Designing a minibinder against a DUF5335 family protein

The target, a DUF5335 family protein from an Acidobacteriota bacterium: MNAPKRHGEWSKFLQFFTEQNRGRPTRLGVFERNGDSVIDYWIESGLVFIGVDIDPSTDSVTIQVLIGEMEHVVSEPQQIKFILSRSGDEDGIDITDSNGRTTVLRFEVAKTD

The starting binder, 63 residues long: MSSEELYDAIFRFVVRNYGKIPSDEDISREELRSILTAVLSVFDIDEEEKEEVIDYVVDRLFN

The site has three parts: a target helix bearing E9, K12, F13, F16, E19 and Q20, a strand bearing I80 and F82, and a loop from L84 to D91. The binder meets it mainly with helices 1 and 2. All structures and binding effects here are computed predictions, and none is measured. Each round mutates the working design, the best one so far.

We begin with R16K+N17K in binder helix 1. R16 lies against target G88 and forms a salt bridge with D89, while N17 rests on target F16 and Q20. In silico, affinity improves over the starting design. K16 keeps the arginine's contacts, and K17 adds a hydrogen bond to target Q20, a plausible benefit of lysine's longer reach. Both mutations enter the working design.

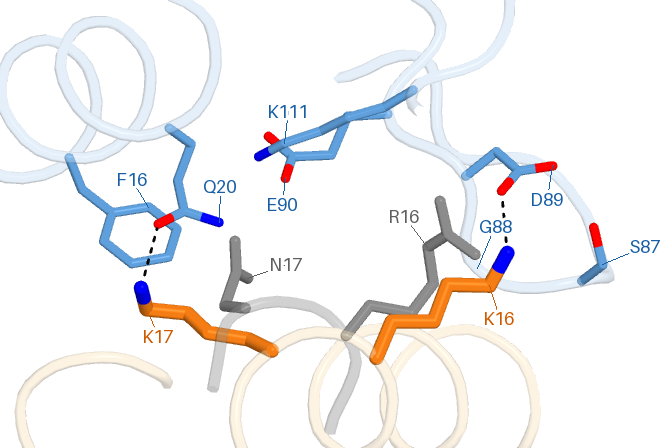
R16K+N17K near target F16, Q20 and D89, with old side chains gray, new ones orange and target residues blue. The close-ups each come from a single predicted structure, whose polar contacts are dashed; a bond that most other predictions lack is treated as absent in the text.

Next comes F13Q+S34E. Binder F13 packs against target F16, F82, L84, G88 and E90, and S34, in helix 2, grazes target K12. Once the pair is introduced, the predicted interaction weakens. Q13 hydrogen-bonds to target D91 but leaves F16, and E34 finds no steady partner. Binder K16 and K17 also lose their polar links to target D89 and Q20, which may contribute to the decline.

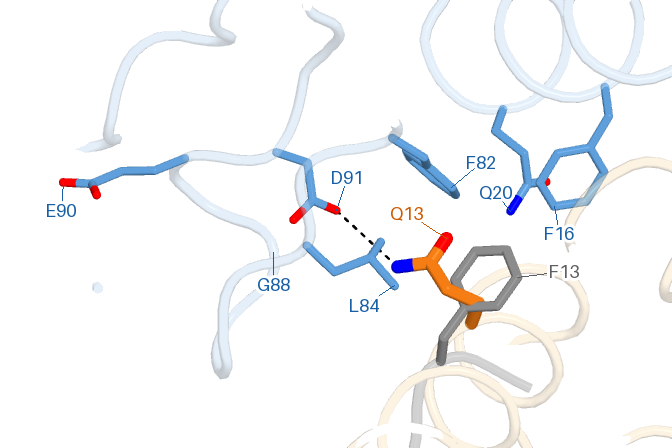
F13Q among target F16, F82, L84 and D91.

Round 3 tries A9R+V39I+F43V. In the binder, A9 of helix 1 touches target R86, V39 of helix 2 touches F16 and F82, and F43, just past that helix, covers F82 and L84. The variant is predicted to bind better. R9 stretches along target L84 to R86 and hydrogen-bonds to the L84 backbone, despite the like charge of R86. I39 stays on target F82, V43 only brushes it, and binder V42 makes a backbone hydrogen bond to it. A firmer hold on loop and strand may explain the gain, and all three mutations are kept.

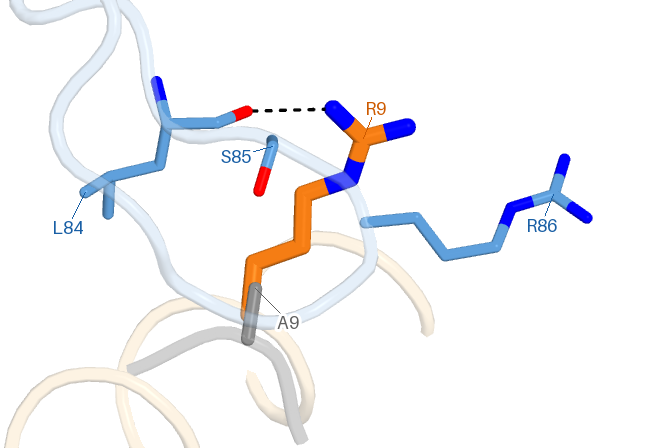
A9R beside target L84, S85 and R86.

In K17N+V43S, binder K17 starts against target F16 and hydrogen-bonded to Q20, with V43 just reaching F82. Relative to the working design, the pair seems in the model to disfavor complex formation. N17 retains only target F16, while S43 still skims F82. Losing Q20 fits the idea that position 17 needs length, although the serine may share the cost.

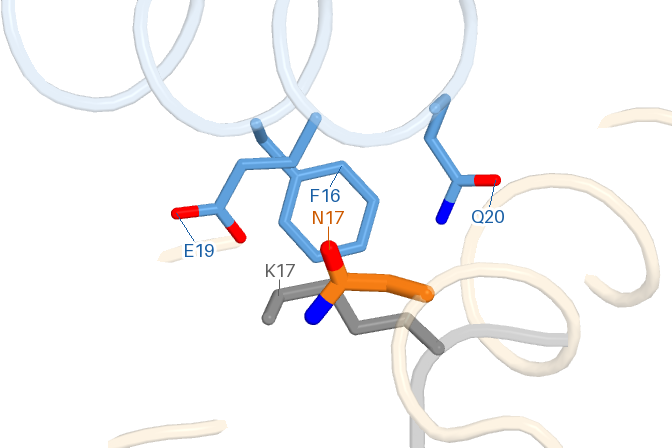
K17N near target F16, E19 and Q20.

Now consider R12L+A38E. Binder R12, in helix 1, hydrogen-bonds to the backbone of target R86 and touches S87. A38, in helix 2, sits against target K12 and F13. Computed affinity falls far below that of the working design. No reliable pose emerges, so there are no new contacts to read. One possibility is that a charged glutamate fits poorly where alanine lay close to an aromatic ring.

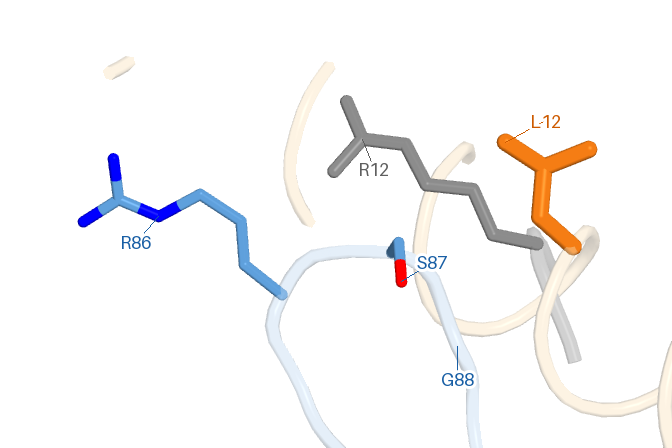
R12L by target R86, S87 and G88, with the variant laid onto the earlier pose.

I39W+V42Y alters helix 2. Binder I39 touches target F82, and V42 nestles among target F13, I80 and F82 while bonding to the F82 backbone. With these mutations, the modelled interaction weakens sharply. W39 reaches target F13, F82 and L84, and Y42 adds hydrogen bonds to target E9 and W10. However, the pose shifts and binder E5 loses its salt bridge to target R86. The rings probably need more room than the site offers, so added contacts need not mean a better fit.

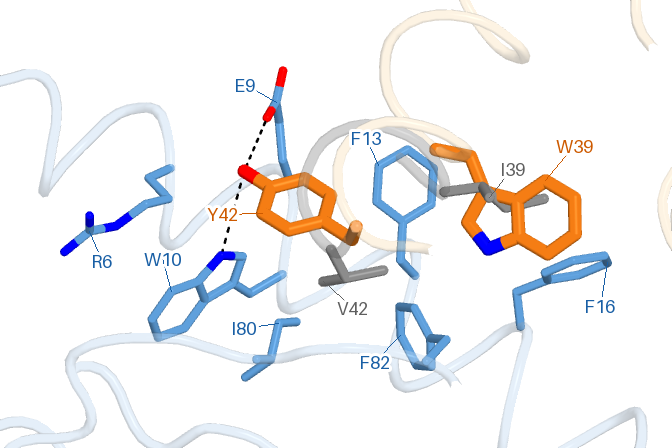
I39W+V42Y among target E9, W10, F13, I80 and F82.

Round 7 is R12K+K16Q+V42I. Binder R12 holds target R86 and S87, K16 bonds to the S87 backbone and pairs with D89, and V42 sits on the target's strand. The variant is expected to bind far worse. Its placement is too uncertain to interpret. Removing the charge at 16 or crowding position 42 could each be responsible.

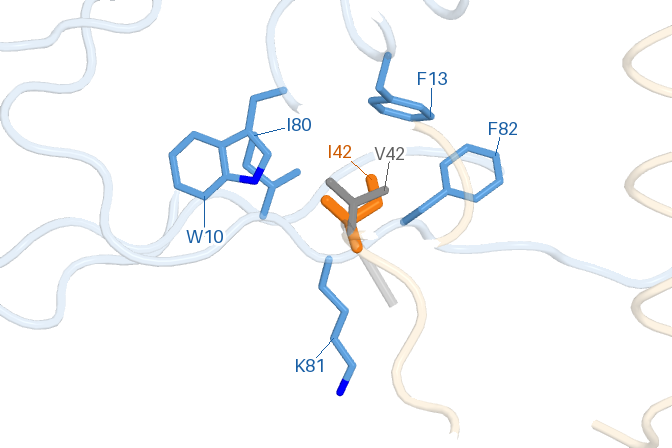
V42I near target F13, I80 and F82.

F13Y+I39L changes two binder residues that touch target F82, with F13 also spanning F16 and the loop. Against the working design, the pair is predicted to disfavor the complex. Y13 gains target Q20 but leaves G88 and E90, and L39 slips off F82, barely reaching target F13. Binder K16 also loses target S87 and D89. Leucine branches farther from the backbone than isoleucine, which may suit this spot less well.

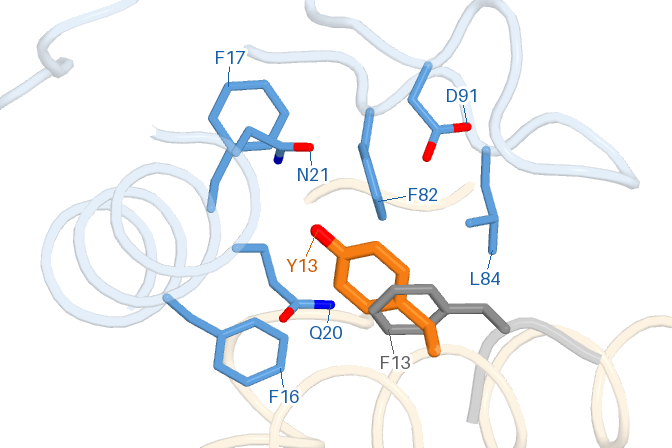
F13Y among target F16, Q20, F82 and L84.

We turn to R9K+I39F. Binder R9 runs along target L84 to R86, bonded to the backbone, and I39 rests on target F82. In silico, affinity drops below the working design's. F39 still touches target F82, but K9 hardly reaches L84, and the salt bridge from binder E5 to target R86 disappears. Charge alone may be insufficient at 9, since lysine lacks arginine's broad hydrogen-bonding group.

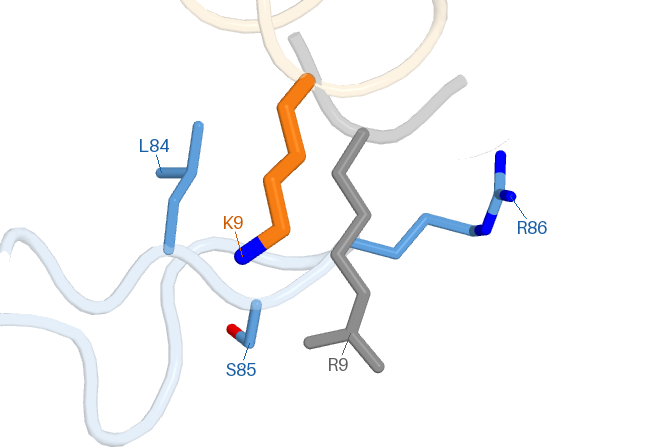
R9K beside target L84, S85 and R86.

Round 10 brings I10V+K16H+I39Q. Binder I10 grazes target L84, K16 engages S87 and D89, and I39 lies on F82. Once these are in place, the predicted interaction becomes much weaker. The model settles on no trustworthy pose. A mostly neutral histidine would forfeit the salt bridge, and glutamine would put a polar group against a ring, but neither explanation is tested alone.

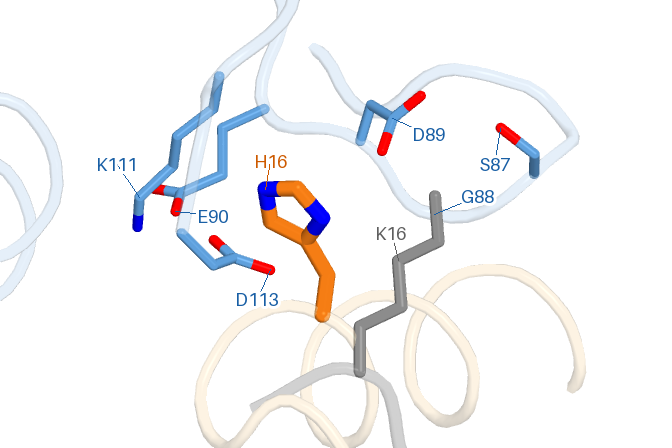
K16H near target S87 and D89, with the variant laid onto the earlier pose.

In R12E+F13M, binder R12 starts on target R86 and S87, and F13 on the patch formed by target F16, F82 and L84. The variant is predicted to bind about as well, and the working design stands. E12 makes no lasting contact, while M13 keeps the patch and gains a backbone hydrogen bond with target Q20. Apparently neither old side chain is essential, which casts more suspicion on A38E in round 5.

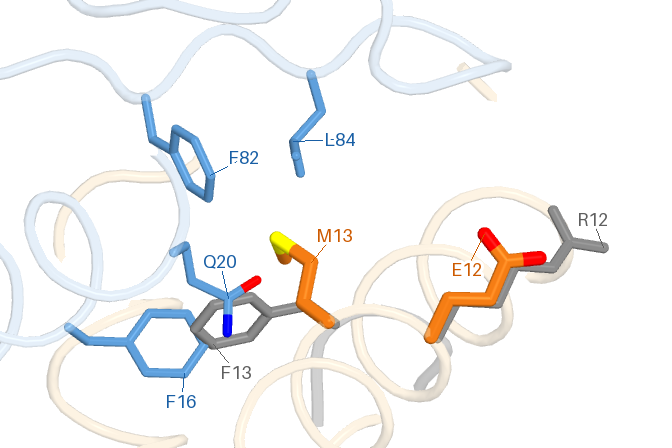
R12E+F13M with target F16, Q20, F82 and L84.

R12T+F13N+S41A revisits those two binder residues and their contacts, adding S41, which touches target E9 from helix 2. Relative to the working design, modelled complex formation seems unaffected, so nothing is adopted. T12 loses the loop, A41 barely meets target E9, and N13 keeps F16 and makes the backbone bond with Q20. Binder R9 now bonds to the backbone of target S85 and pairs with D91, perhaps offsetting the lost packing.

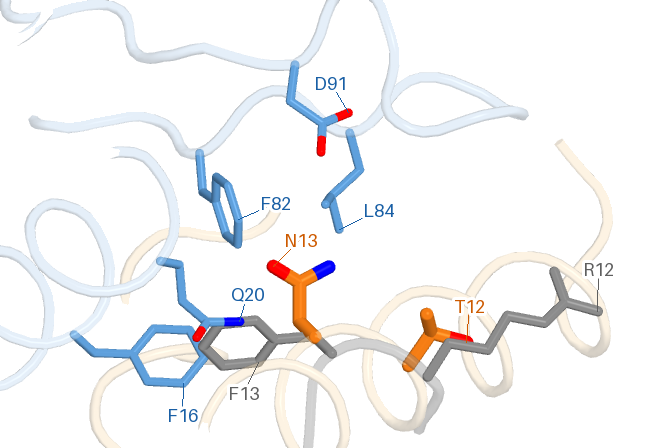
R12T+F13N with target F16, Q20, L84 and D91.

Next is R9L+V42I. Binder R9 grips the target loop at L84 to R86, and V42 fits among target F13, I80 and F82. Computed affinity declines steeply from the working design, and no dependable pose is found. Leucine cannot supply arginine's side-chain hydrogen bonds. V42I also appeared in round 7, so even one extra carbon there is suspect, though it is never tried alone.

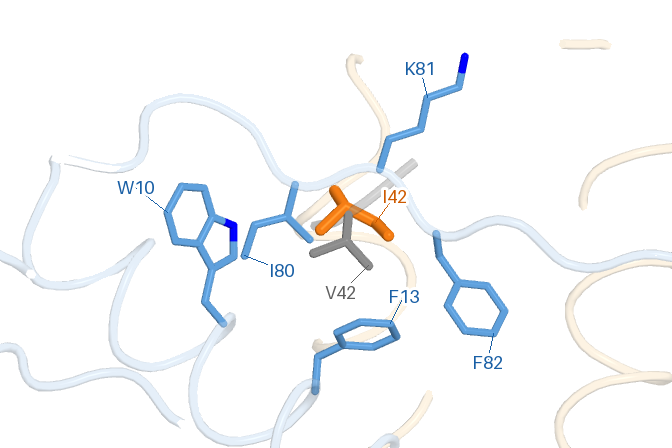
V42I beside target W10, F13, I80 and F82.

Round 14 tries F13Q+I21P. Binder F13 covers target F16, F82 and L84, whereas I21, in the loop after helix 1, has no steady target contact. With the pair introduced, the predicted interaction strengthens, and both are carried forward. Q13 touches target F16, makes a backbone hydrogen bond with Q20 and bonds to D91. Binder R9 switches to target S85 and D91. P21 stays off the target but may stiffen its own loop. F13Q was part of a losing pair in round 2, so its effect seems to depend on the surrounding sequence.

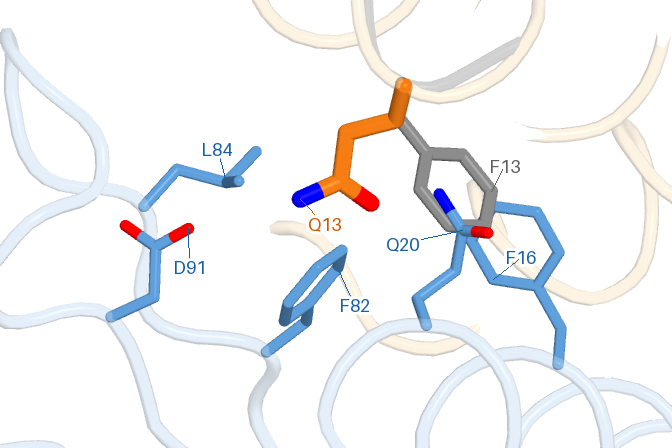
F13Q among target F16, Q20, L84 and D91.

R9F+I10N follows. Binder R9 now bonds to the target S85 backbone, touches R86 and pairs with D91, while I10 skims L84. The variant is expected to bind much worse. F9 moves onto target F82 and L84, and N10 has no steady contact. Nonpolar packing seems a poor substitute for the arginine's polar bonds, though asparagine may also destabilize helix 1.

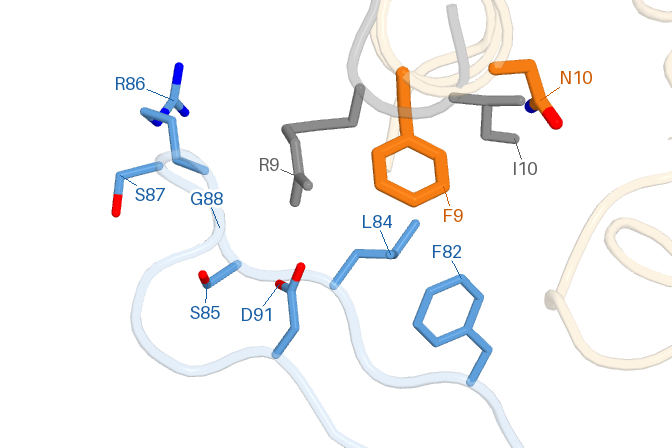
R9F+I10N near target F82, L84, S85 and D91.

In S34E+V58I, binder S34 hydrogen-bonds to target K12, and V58, in helix 3, lies off the interface. Compared with the working design, the pair is predicted to favor complex formation, and both are kept. E34 forms a salt bridge with target K12, and its neighbor I35 settles on target F16. That bridge, absent in round 2, is a likely contributor, although I58 could help by packing within the binder.

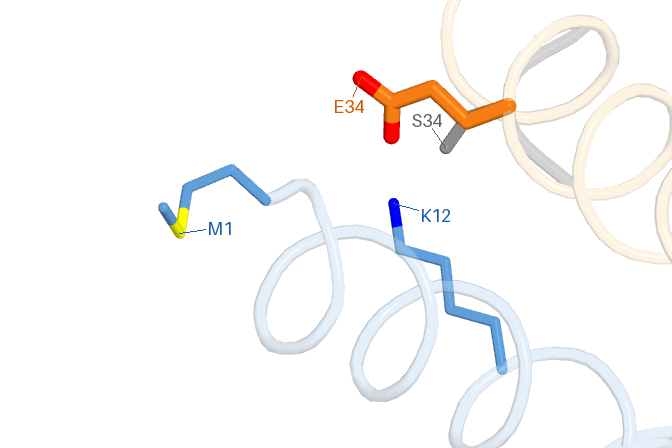
S34E beside target K12.

E25G+F62M changes a binder loop residue and a helix 3 residue, neither in steady contact with the target. In silico, affinity declines from the working design. The new residues make no steady contact either, so the interface offers no explanation. A floppier loop or a less well packed binder is conceivable.

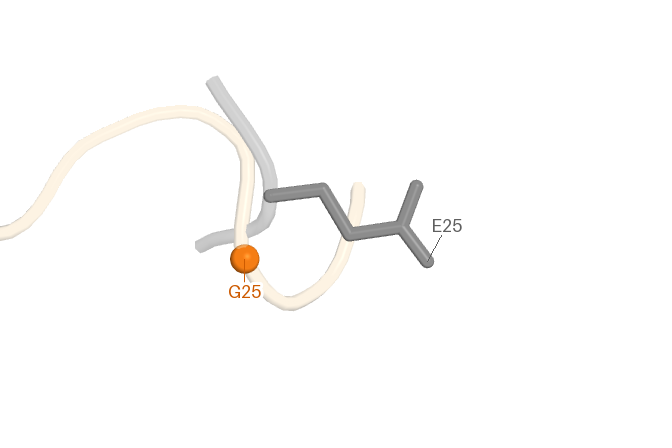
E25G, with no target residue close enough to be drawn.

Round 18 is R9W+I39M. Binder R9 holds target S85 and D91, and I39 packs against target F16 and F82. Once the pair is introduced, the modelled interaction weakens greatly. No credible pose remains. Tryptophan cannot form the salt bridge and methionine lacks isoleucine's compact branch, so either could contribute.

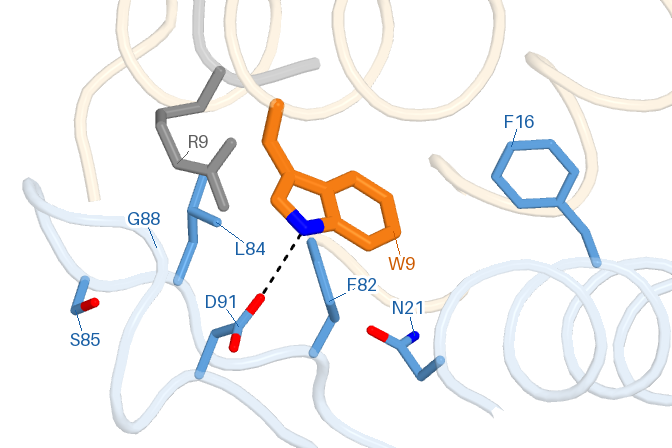
R9W near target F82, L84, S85 and D91.

The best design overall is that of round 16. It carries A9R+F13Q+R16K+N17K+I21P+S34E+V39I+F43V+V58I, has a confidently modelled interface, and is predicted to bind far better than the start.

Its sequence is: MSSEELYDRIFRQVVKKYGKPPSDEDISREELREILTAILSVVDIDEEEKEEVIDYVIDRLFN

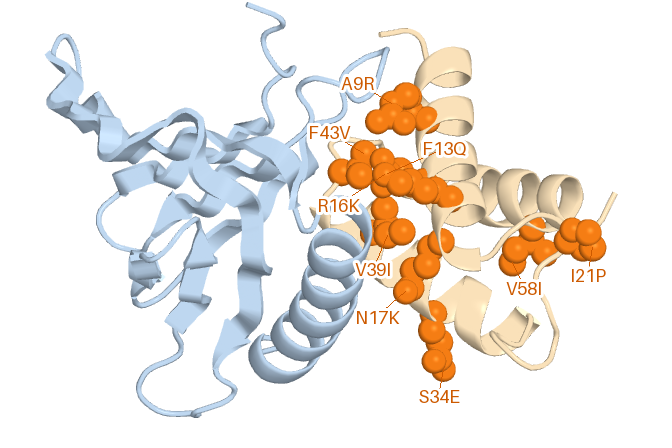
The final complex, with the target pale blue, the binder pale orange and side chains that differ from the start as orange spheres.

For this target, the predictions favor a compact nonpolar center on binder helix 2. I35 and I39 cover target F16, I39 and V43 meet F82, and V42 fits against target F13 and I80 while bonding to the F82 backbone. Small A38 lies beside target E9.

Around that center, they favor long polar side chains. Binder R9 holds target S85 and D91, E5 pairs with R86, and E34 with K12. Binder K17 pairs with target E19, and both it and K16 end up against Q20. Binder position 13 can trade its ring for a glutamine on target F16, depending on context, and position 12 appears tolerant.

The predictions argue against replacing binder R9 or I39, enlarging V42, putting glutamate at 38, or giving up the lysines at 16 and 17. Every round changed several residues together, so these preferences are inferences, best supported where a pattern recurs, as at binder positions 9, 39 and 42.